Q: What surface of the target does this minibinder cover?

A: The target is an ABM domain-containing protein from Alphaproteobacteria, and the 85-residue helical binder lies across several of its strands and the neighboring helices. All structures and binding effects here come from a computer model, not from measurement.

Q: The target sequence is: MTAGREKAQRRGTERLGAAAFAITVAFELLEGAFPEFHRLVTENAALSVELEPDCLRFDVLTPADAAASSHVFLYEIYRDRAAFDLHLASDHFRQFDQRSRDLVISKTVVAYRVEENAKVREAT
The starting binder, our first template, is: MKEKVLKLIDELLQEILPVIYELEKRGLKDLSKELREINHRLFQLEVYVKVSNGDVTKEQIEEFKKIRKEAIEKLKKAYKEIKKQ

Predicted complex (target, then binder):
């Protein structure tokens, strides 16, 4: 039995207003690992957005100073928890994870529920 | 017991990380890689436990115990090699 009442009204913001699932990842890298890690994580970010319709954002951040960074920060938004589970199972994530693990000293992952956005993301 | 398992994972990570830094400083890269692999498995397990809707599963507890056994073995090896230098 499908949810017939909402089938005719799926275009509404209320249907799409489910809280997004956000992930932050803080990496600490081995000395000299940044160029290779940056290449790998940038590829994974691009493939995530391209191949996962429900990966809504994947930002790769580094500290603002110009020093060769041993720290990389990721800000990721998925439509929901299930979308994040699919990301973890994807070939591009698994390849990134496998190839990058020799470069990483630590990674800290925190999950969030997005309660409110002050501005809706503009189409890119 | 999710909180207890997460605390145990964090404690093991806190023990391993300083040893990795010391191994890298001394050029003991093979041992460093072994411990970094342990840390990768711990981080991955930590993610799955943190994002679970329910409590930790029996499989997750057994995976942690396996990782911890391997970590203890590799830490002993690392301490021995560090002491030689």
């Amino acid at each position: 039995m499908t949810a017939g009442r909402e089938k005719a009204q799926r275009r509404g913001t209320e249907r799409l207003g489910a809280a997004a699932f956000a992930i932050t990842v803080a990496f600490e890298l081995l000395e000299g690992a940044f160029p290779e890690f940056h290449r790998l994580v940038t590829e994974n970010a691009a493939l995530s957005v391209e191949l996962e319709p429900d990966c809504l954002r994947f930002d790769v951040l580094t500290p603002a100073d110009a020093a060769a960074s041993s720290h990389v920060f990721l800000y990721e938004i998925y439509r929901d928890r299930a979308a994040f589970d699919l990301h973890l199972a994807s070939d591009h994530f698994r390849q990134f994870d496998q190839r990058s693990r020799d470069l990483v000293i630590s990674k800290t992952v925190v999950a969030y529920r997005v309660e409110e956005n002050a501005k809706v993301r503009e189409a890119t | 017991m999710k909180e207890k398992v997460l605390k145990l994972i964090d404690e093991l990570l806190q023990e391993i990380l300083p040893v990795i830094y010391e191994l890298e400083k001394r050029g003991l890269k093979d041992l460093s890689k072994e411990l970094r692999e342990i840390n990768h498995r711990l981080f991955q397990l930590e993610v799955y436990v943190k994002v679970s809707n329910g409590d930790v599963t029996k499989e997750q507890i057994e995976e942690f115990k396996k990782i911890r056994k391997e970590a203890i073995e590799k830490l002993k090896k690392a301490y021995k090699e560090i002491k030689k230098q």
What comes of lysine in place of its Asp10, with leucine in place of Lys50?

A: Asp10 has no lasting target contact, while Lys50 hydrogen-bonds to the backbone of target Val109. This candidate is more likely to bind, by the model, and becomes the template. Lys10 now supplies that bond, and Leu50 rests against target Val109 and Ala111. The pair probably adds nonpolar contact while preserving the polar one, though neither mutation can be credited alone.

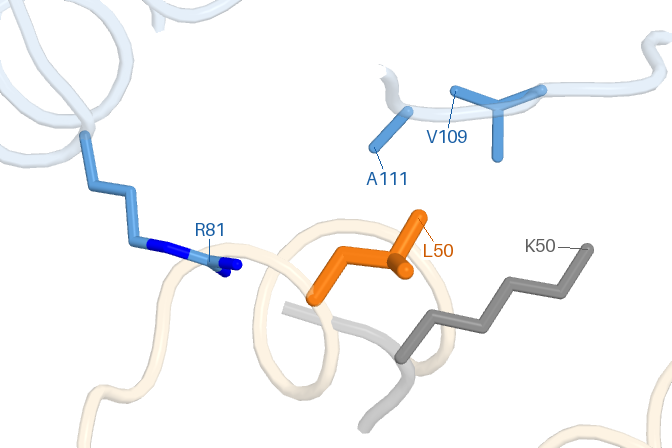
Leucine (orange) in place of Lys50 (gray), with target Arg81, Val109 and Ala111 (blue). Throughout, dashed lines are the polar contacts of just the one model drawn; some don't hold up in repeat predictions, and the text doesn't count them.

Q: And arginine in place of Lys33?

A: Lys33 only grazes target Asp102. The calculation shows essentially no change, so the template stays. Arg33 finds no steady partner, suggesting that this position contributes little.

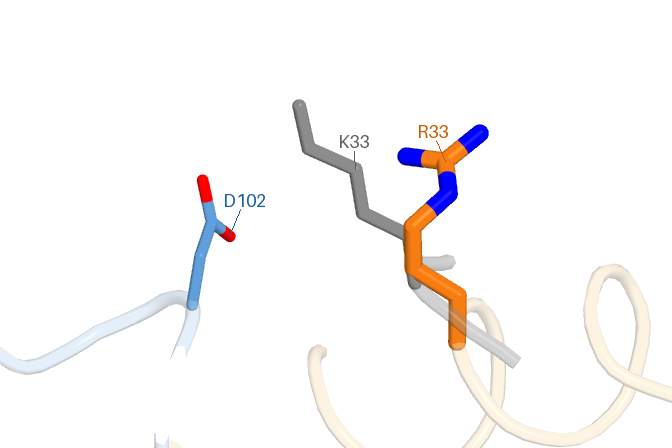
Arginine in place of Lys33, with target Asp102.

Q: What about arginine in place of Glu24, with lysine in place of Arg36?

A: Both original residues lie against target Leu30, and Arg36 also meets target Ile105. The pair is strongly disfavored by the calculation and is dropped. The model cannot place this candidate reliably, so no contacts are available to explain why.

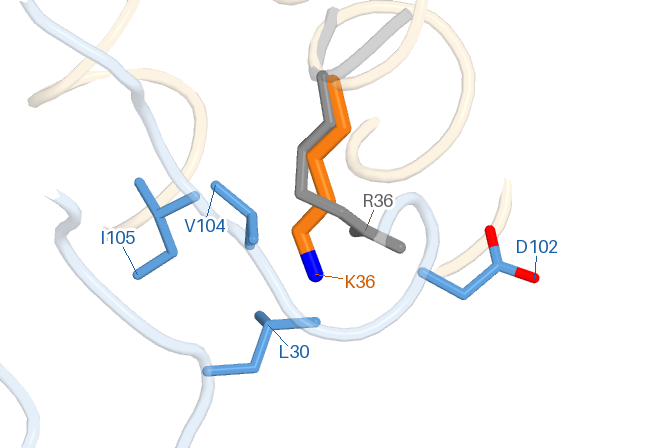
Lysine in place of Arg36, overlaid on the template's pose, with target Leu30, Asp102 and Ile105.

Q: Glutamate in place of His40, and valine in place of Leu50?

A: His40 hydrogen-bonds to target Arg101 and Lys107, and Leu50 covers target Val109 and Ala111. By the model, this candidate is far less likely to bind. Its placement is uncertain. Glutamate might be repelled by target Asp97, or valine might be too short, but the effects cannot be separated.

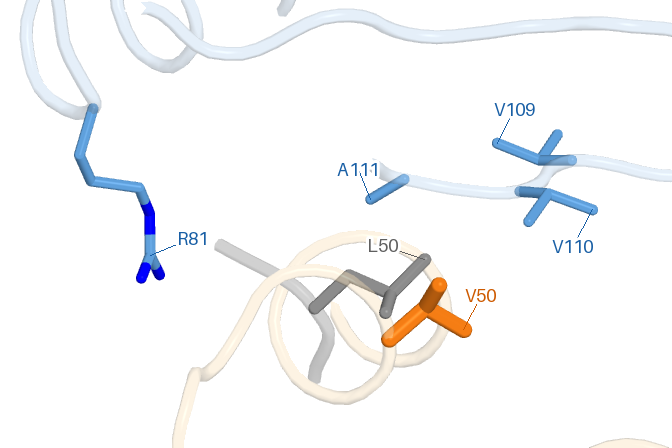
Valine in place of Leu50, with target Arg81, Val109 and Ala111.

Q: How does glutamate in place of Asn53 fare?

A: Asn53, in a binder loop, just brushes target Arg81. The mutation is computed to be favorable and joins the template. Glu53 has no steady contact itself, but binder His40, Phe43 and Val51 gain packing against target Lys107, Thr108 and Asp85, respectively. Longer-range attraction to Arg81 is a possible reason.

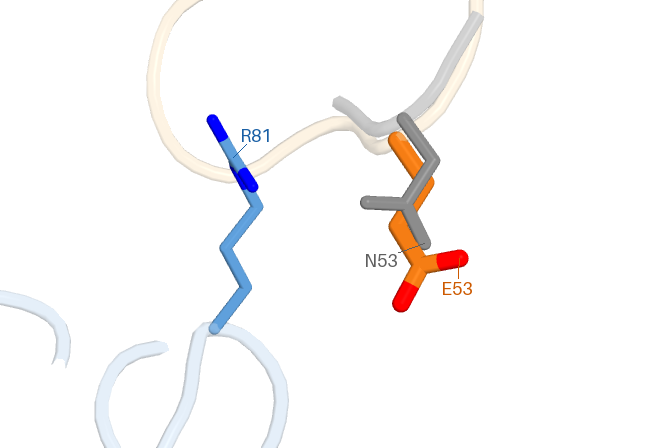
Glutamate in place of Asn53, with target Arg81.

Q: What of glutamate in place of Gln44, with tryptophan in place of Glu53?

A: Gln44 lightly touches target Asp97, and Glu53 has no fixed partner. The calculation strongly disfavors this candidate. Neither new residue engages the target, and binder Phe43 and Val51 lose some packing. Putting an acid near Asp97 while removing one near target Arg81 plausibly worsens the charge match.

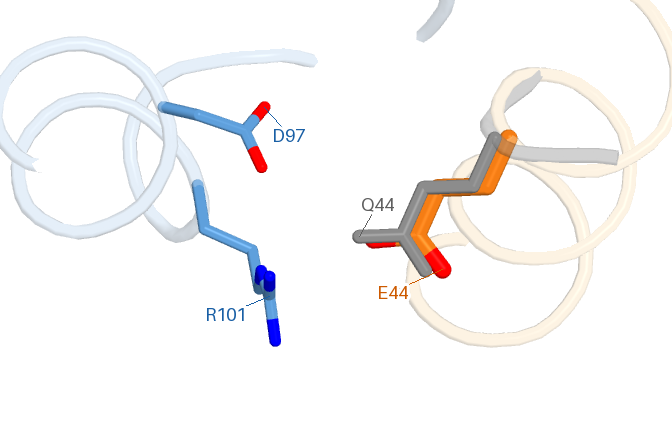
Glutamate in place of Gln44, with target Asp97 and Arg101.

Q: And asparagine in place of Gln44?

A: Again the starting point is that light contact with target Asp97. The result is computed to be unfavorable. Asn44 still grazes Asp97, but binder His40 loses its hydrogen bond and packing with target Lys107, so the cost may be indirect.

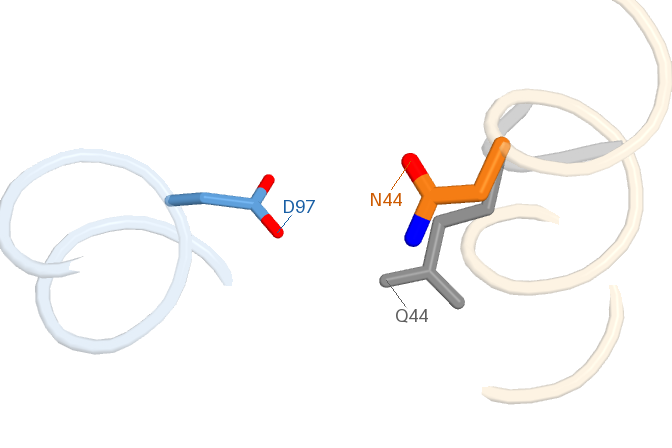
Asparagine in place of Gln44, with target Asp97.

Q: And methionine in place of Gln44?

A: This replaces the same glutamine beside target Asp97. The calculation favors it, and it enters the template. Met44 reaches target Phe93, while binder His40 gains a hydrogen bond and packing with Asp97. A long, flexible, nonpolar side chain seems to suit the aromatic ring better than the polar alternatives do.

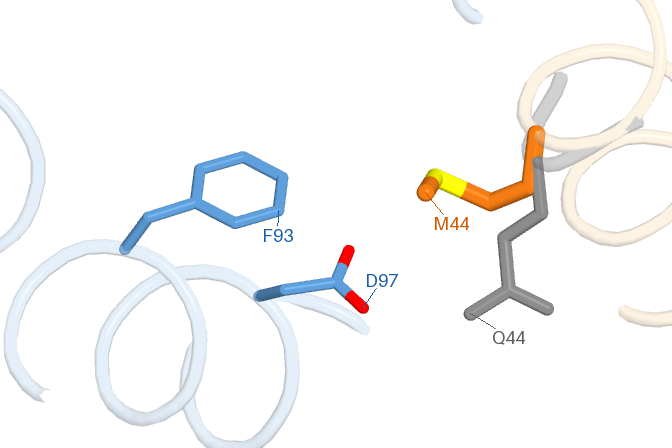
Methionine in place of Gln44, with target Phe93 and Asp97.

Q: What happens with glutamine in place of His40 and tryptophan in place of Val51?

A: His40 bonds to target Asp97 and Lys107 and leans on Arg101; Val51 sits against target Arg81, Phe84 and Asp85. Binding becomes much less likely, by the model, and no dependable pose emerges. Tryptophan may be too bulky for that helical surface, although losing the histidine could matter as much.

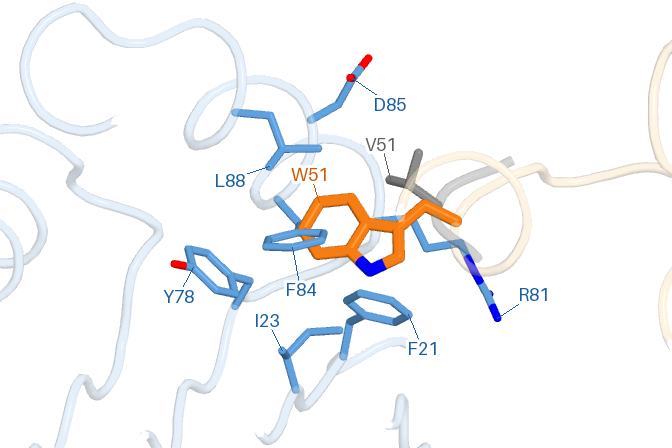
Tryptophan in place of Val51, overlaid on the template's pose, with target Phe21, Arg81, Phe84 and Asp85.

Q: Histidine in place of Phe43?

A: Phe43, on the binder's second helix, spans target Val25, Lys107, Thr108 and Val109. The mutation is computed to be highly unfavorable. His43 hydrogen-bonds to the Lys107 backbone but misses Val25, and binder Lys10 and Asn39 lose their bonds to the target backbone. These strands apparently prefer the larger, nonpolar ring.

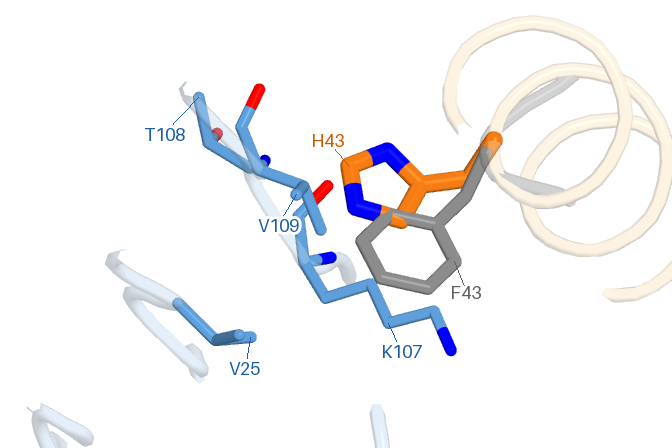
Histidine in place of Phe43, with target Val25, Lys107, Thr108 and Val109.

Q: How about alanine in place of Asn39?

A: Asn39 touches target Ser106 and bonds to the backbone of target Lys107. This candidate is less likely to bind, by the model. Ala39 makes neither contact, and binder Lys10 and His40 each lose a hydrogen bond. The amide probably helps hold the helix along the strand, as a methyl group cannot.

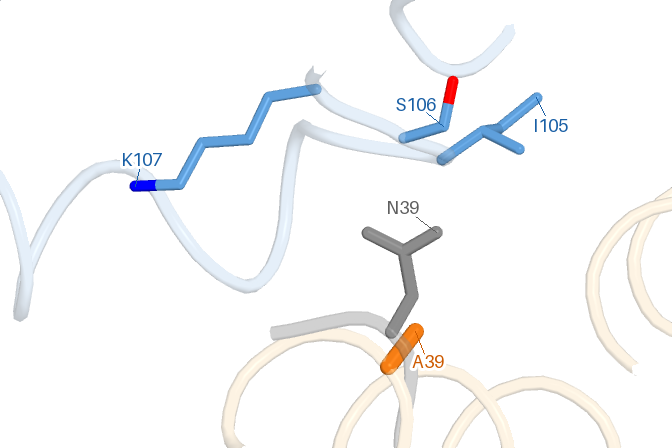
Alanine in place of Asn39, with target Ile105, Ser106 and Lys107.

Q: Asparagine in place of Pro18, together with lysine in place of Tyr21?

A: Both are in the binder's first helix, where Pro18 has no steady target contact and Tyr21 lies on target Ile105. The pair is disfavored by the calculation. Asn18 stays unengaged, Lys21 forms a salt bridge with target Glu28, and binder Asn39 loses its contacts. The charge pair may not repay the lost packing and hydrogen bond.

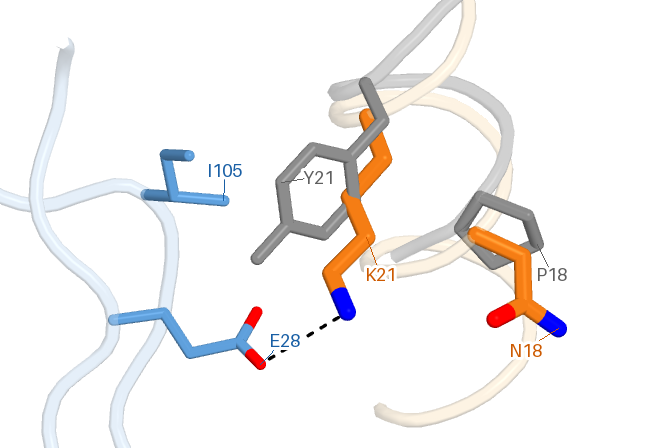
Lysine in place of Tyr21 and asparagine in place of Pro18, with target Glu28 and Ile105.

Q: What does tyrosine in place of Leu17 do?

A: Leu17 skims target Ile105 and Ser106. The model rates this candidate less likely to bind. Tyr17 presses against both and against target Glu28, but binder Tyr21 and Asn39 lose contacts. The large ring seems to gain its place at its neighbors' expense.

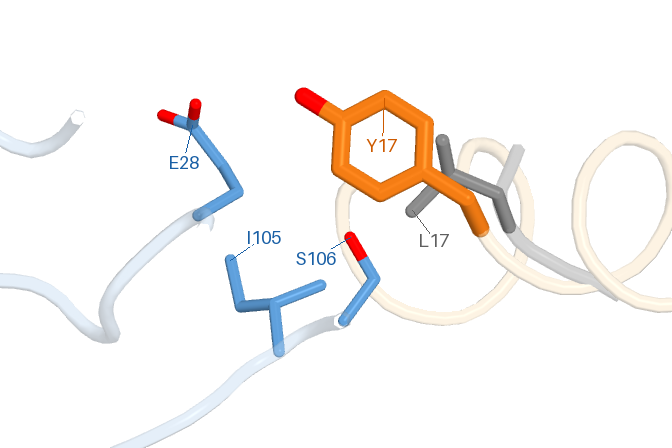
Tyrosine in place of Leu17, with target Glu28, Ile105 and Ser106.

Q: Tryptophan in place of Lys10, plus isoleucine in place of Glu46?

A: Lys10 bonds to the backbone of target Val109, and Glu46 rests against the same residue. Together the mutations are computed to be very unfavorable. Ile46 keeps its contact, but Trp10 has none, and binder Met44 leaves target Phe93. The missing backbone bond may be part of the cost.

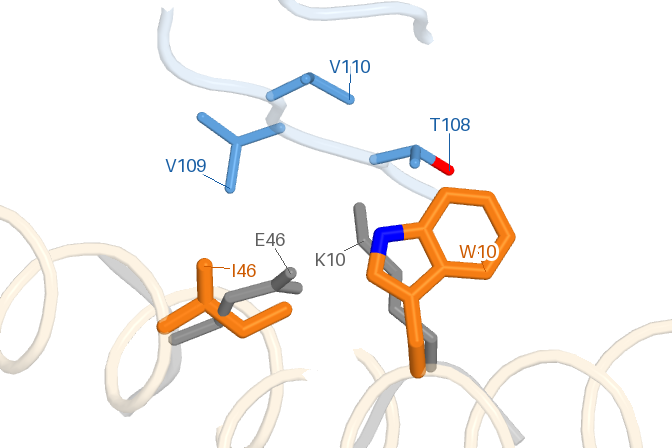
Tryptophan in place of Lys10 and isoleucine in place of Glu46, with target Thr108, Val109 and Val110.

Q: And asparagine in place of Phe43, with aspartate in place of Glu46?

A: Phe43 covers target Val25 and Lys107 through Val109, where Glu46 also touches. The calculation disfavors this candidate. Asn43 retains only Lys107, bonding to its backbone, and Asp46 hardly reaches Val109. As with histidine here, an added hydrogen bond appears not to replace the phenyl ring's packing, though the shorter acid may contribute.

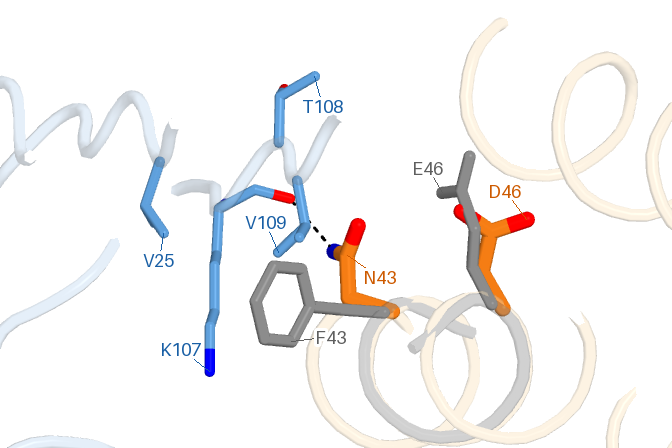
Asparagine in place of Phe43 and aspartate in place of Glu46, with target Val25, Lys107 and Val109.

Q: What about isoleucine in place of Leu17, with serine in place of Val51?

A: Leu17 is in faint contact with target Ile105 and Ser106, and Val51 meets target Arg81, Phe84 and Asp85. This candidate is far more likely to bind, by the model, and becomes the template. Ile17 settles against Ser106, while Ser51 stays against Phe84 and Asp85 and hydrogen-bonds to the latter. A small hydroxyl side chain plausibly suits that acidic spot, but each mutation's share is unknown.

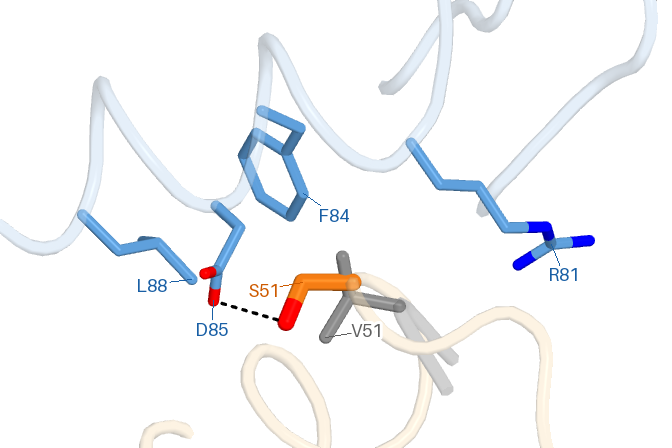
Serine in place of Val51, with target Arg81, Phe84, Asp85 and Leu88.

Q: Alanine in place of Leu50?

A: Leu50 covers target Val109 and Ala111, and its backbone bonds to target Arg81. The mutation is strongly disfavored by the calculation. Ala50 keeps the backbone bond but loses the packing, and binder Glu53 loses a salt bridge it now makes with Arg81 in the template. Leucine's nonpolar reach seems to be what matters.

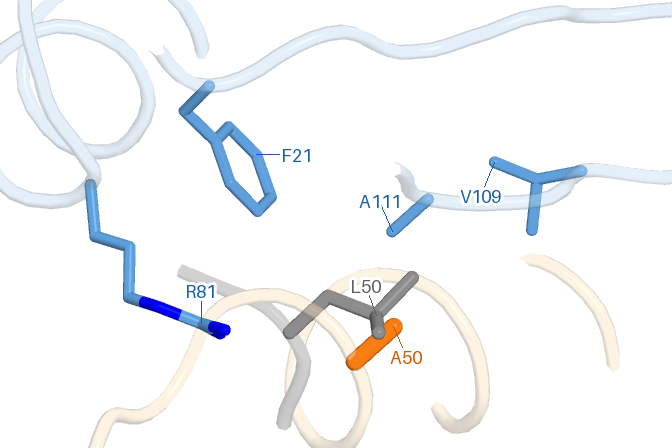
Alanine in place of Leu50, with target Phe21, Arg81, Val109 and Ala111.

Q: Which candidate ranks highest overall?

A: The one carrying Lys10, Ile17, Met44, Leu50, Ser51 and Glu53. By the model it is far more likely to bind than the start, and its interface is predicted with confidence.
Its sequence is: MKEKVLKLIKELLQEIIPVIYELEKRGLKDLSKELREINHRLFMLEVYVLSSEGDVTKEQIEEFKKIRKEAIEKLKKAYKEIKKQ

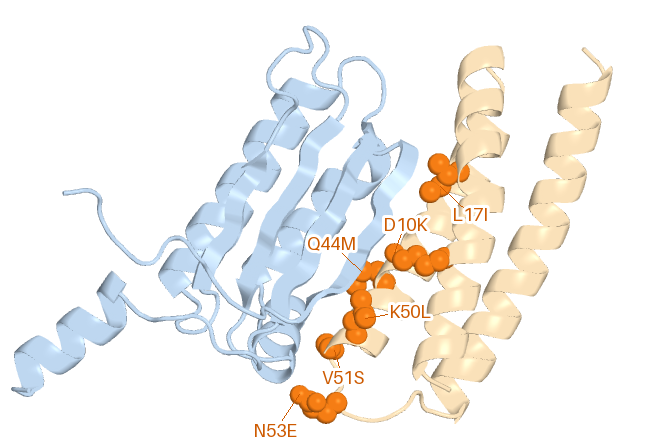
The final complex, with the target pale blue, the binder pale orange and side chains that differ from the start as orange spheres.

Q: What does this target want from a binder?

A: The predictions favor nonpolar side chains along the binder's second helix: a phenyl ring at 43 over target Val25 and Val109, leucine at 50 reaching target Val109 and Ala111, and methionine at 44 against target Phe93. Around these they favor Asn39 bonding to the target backbone and an acid at 53 near target Arg81. Paired mutations give less direct support for binder Lys10, His40 and Ser51 as hydrogen-bond partners, and Ile17 and Tyr21 for packing.

They disfavor polar replacements at 43, short side chains at 39 or 50, asparagine at 44 and tyrosine at 17, and possibly an acid at 44 or bulk at 51. In these predictions, a new hydrogen bond or salt bridge seldom makes up for lost packing on the strands.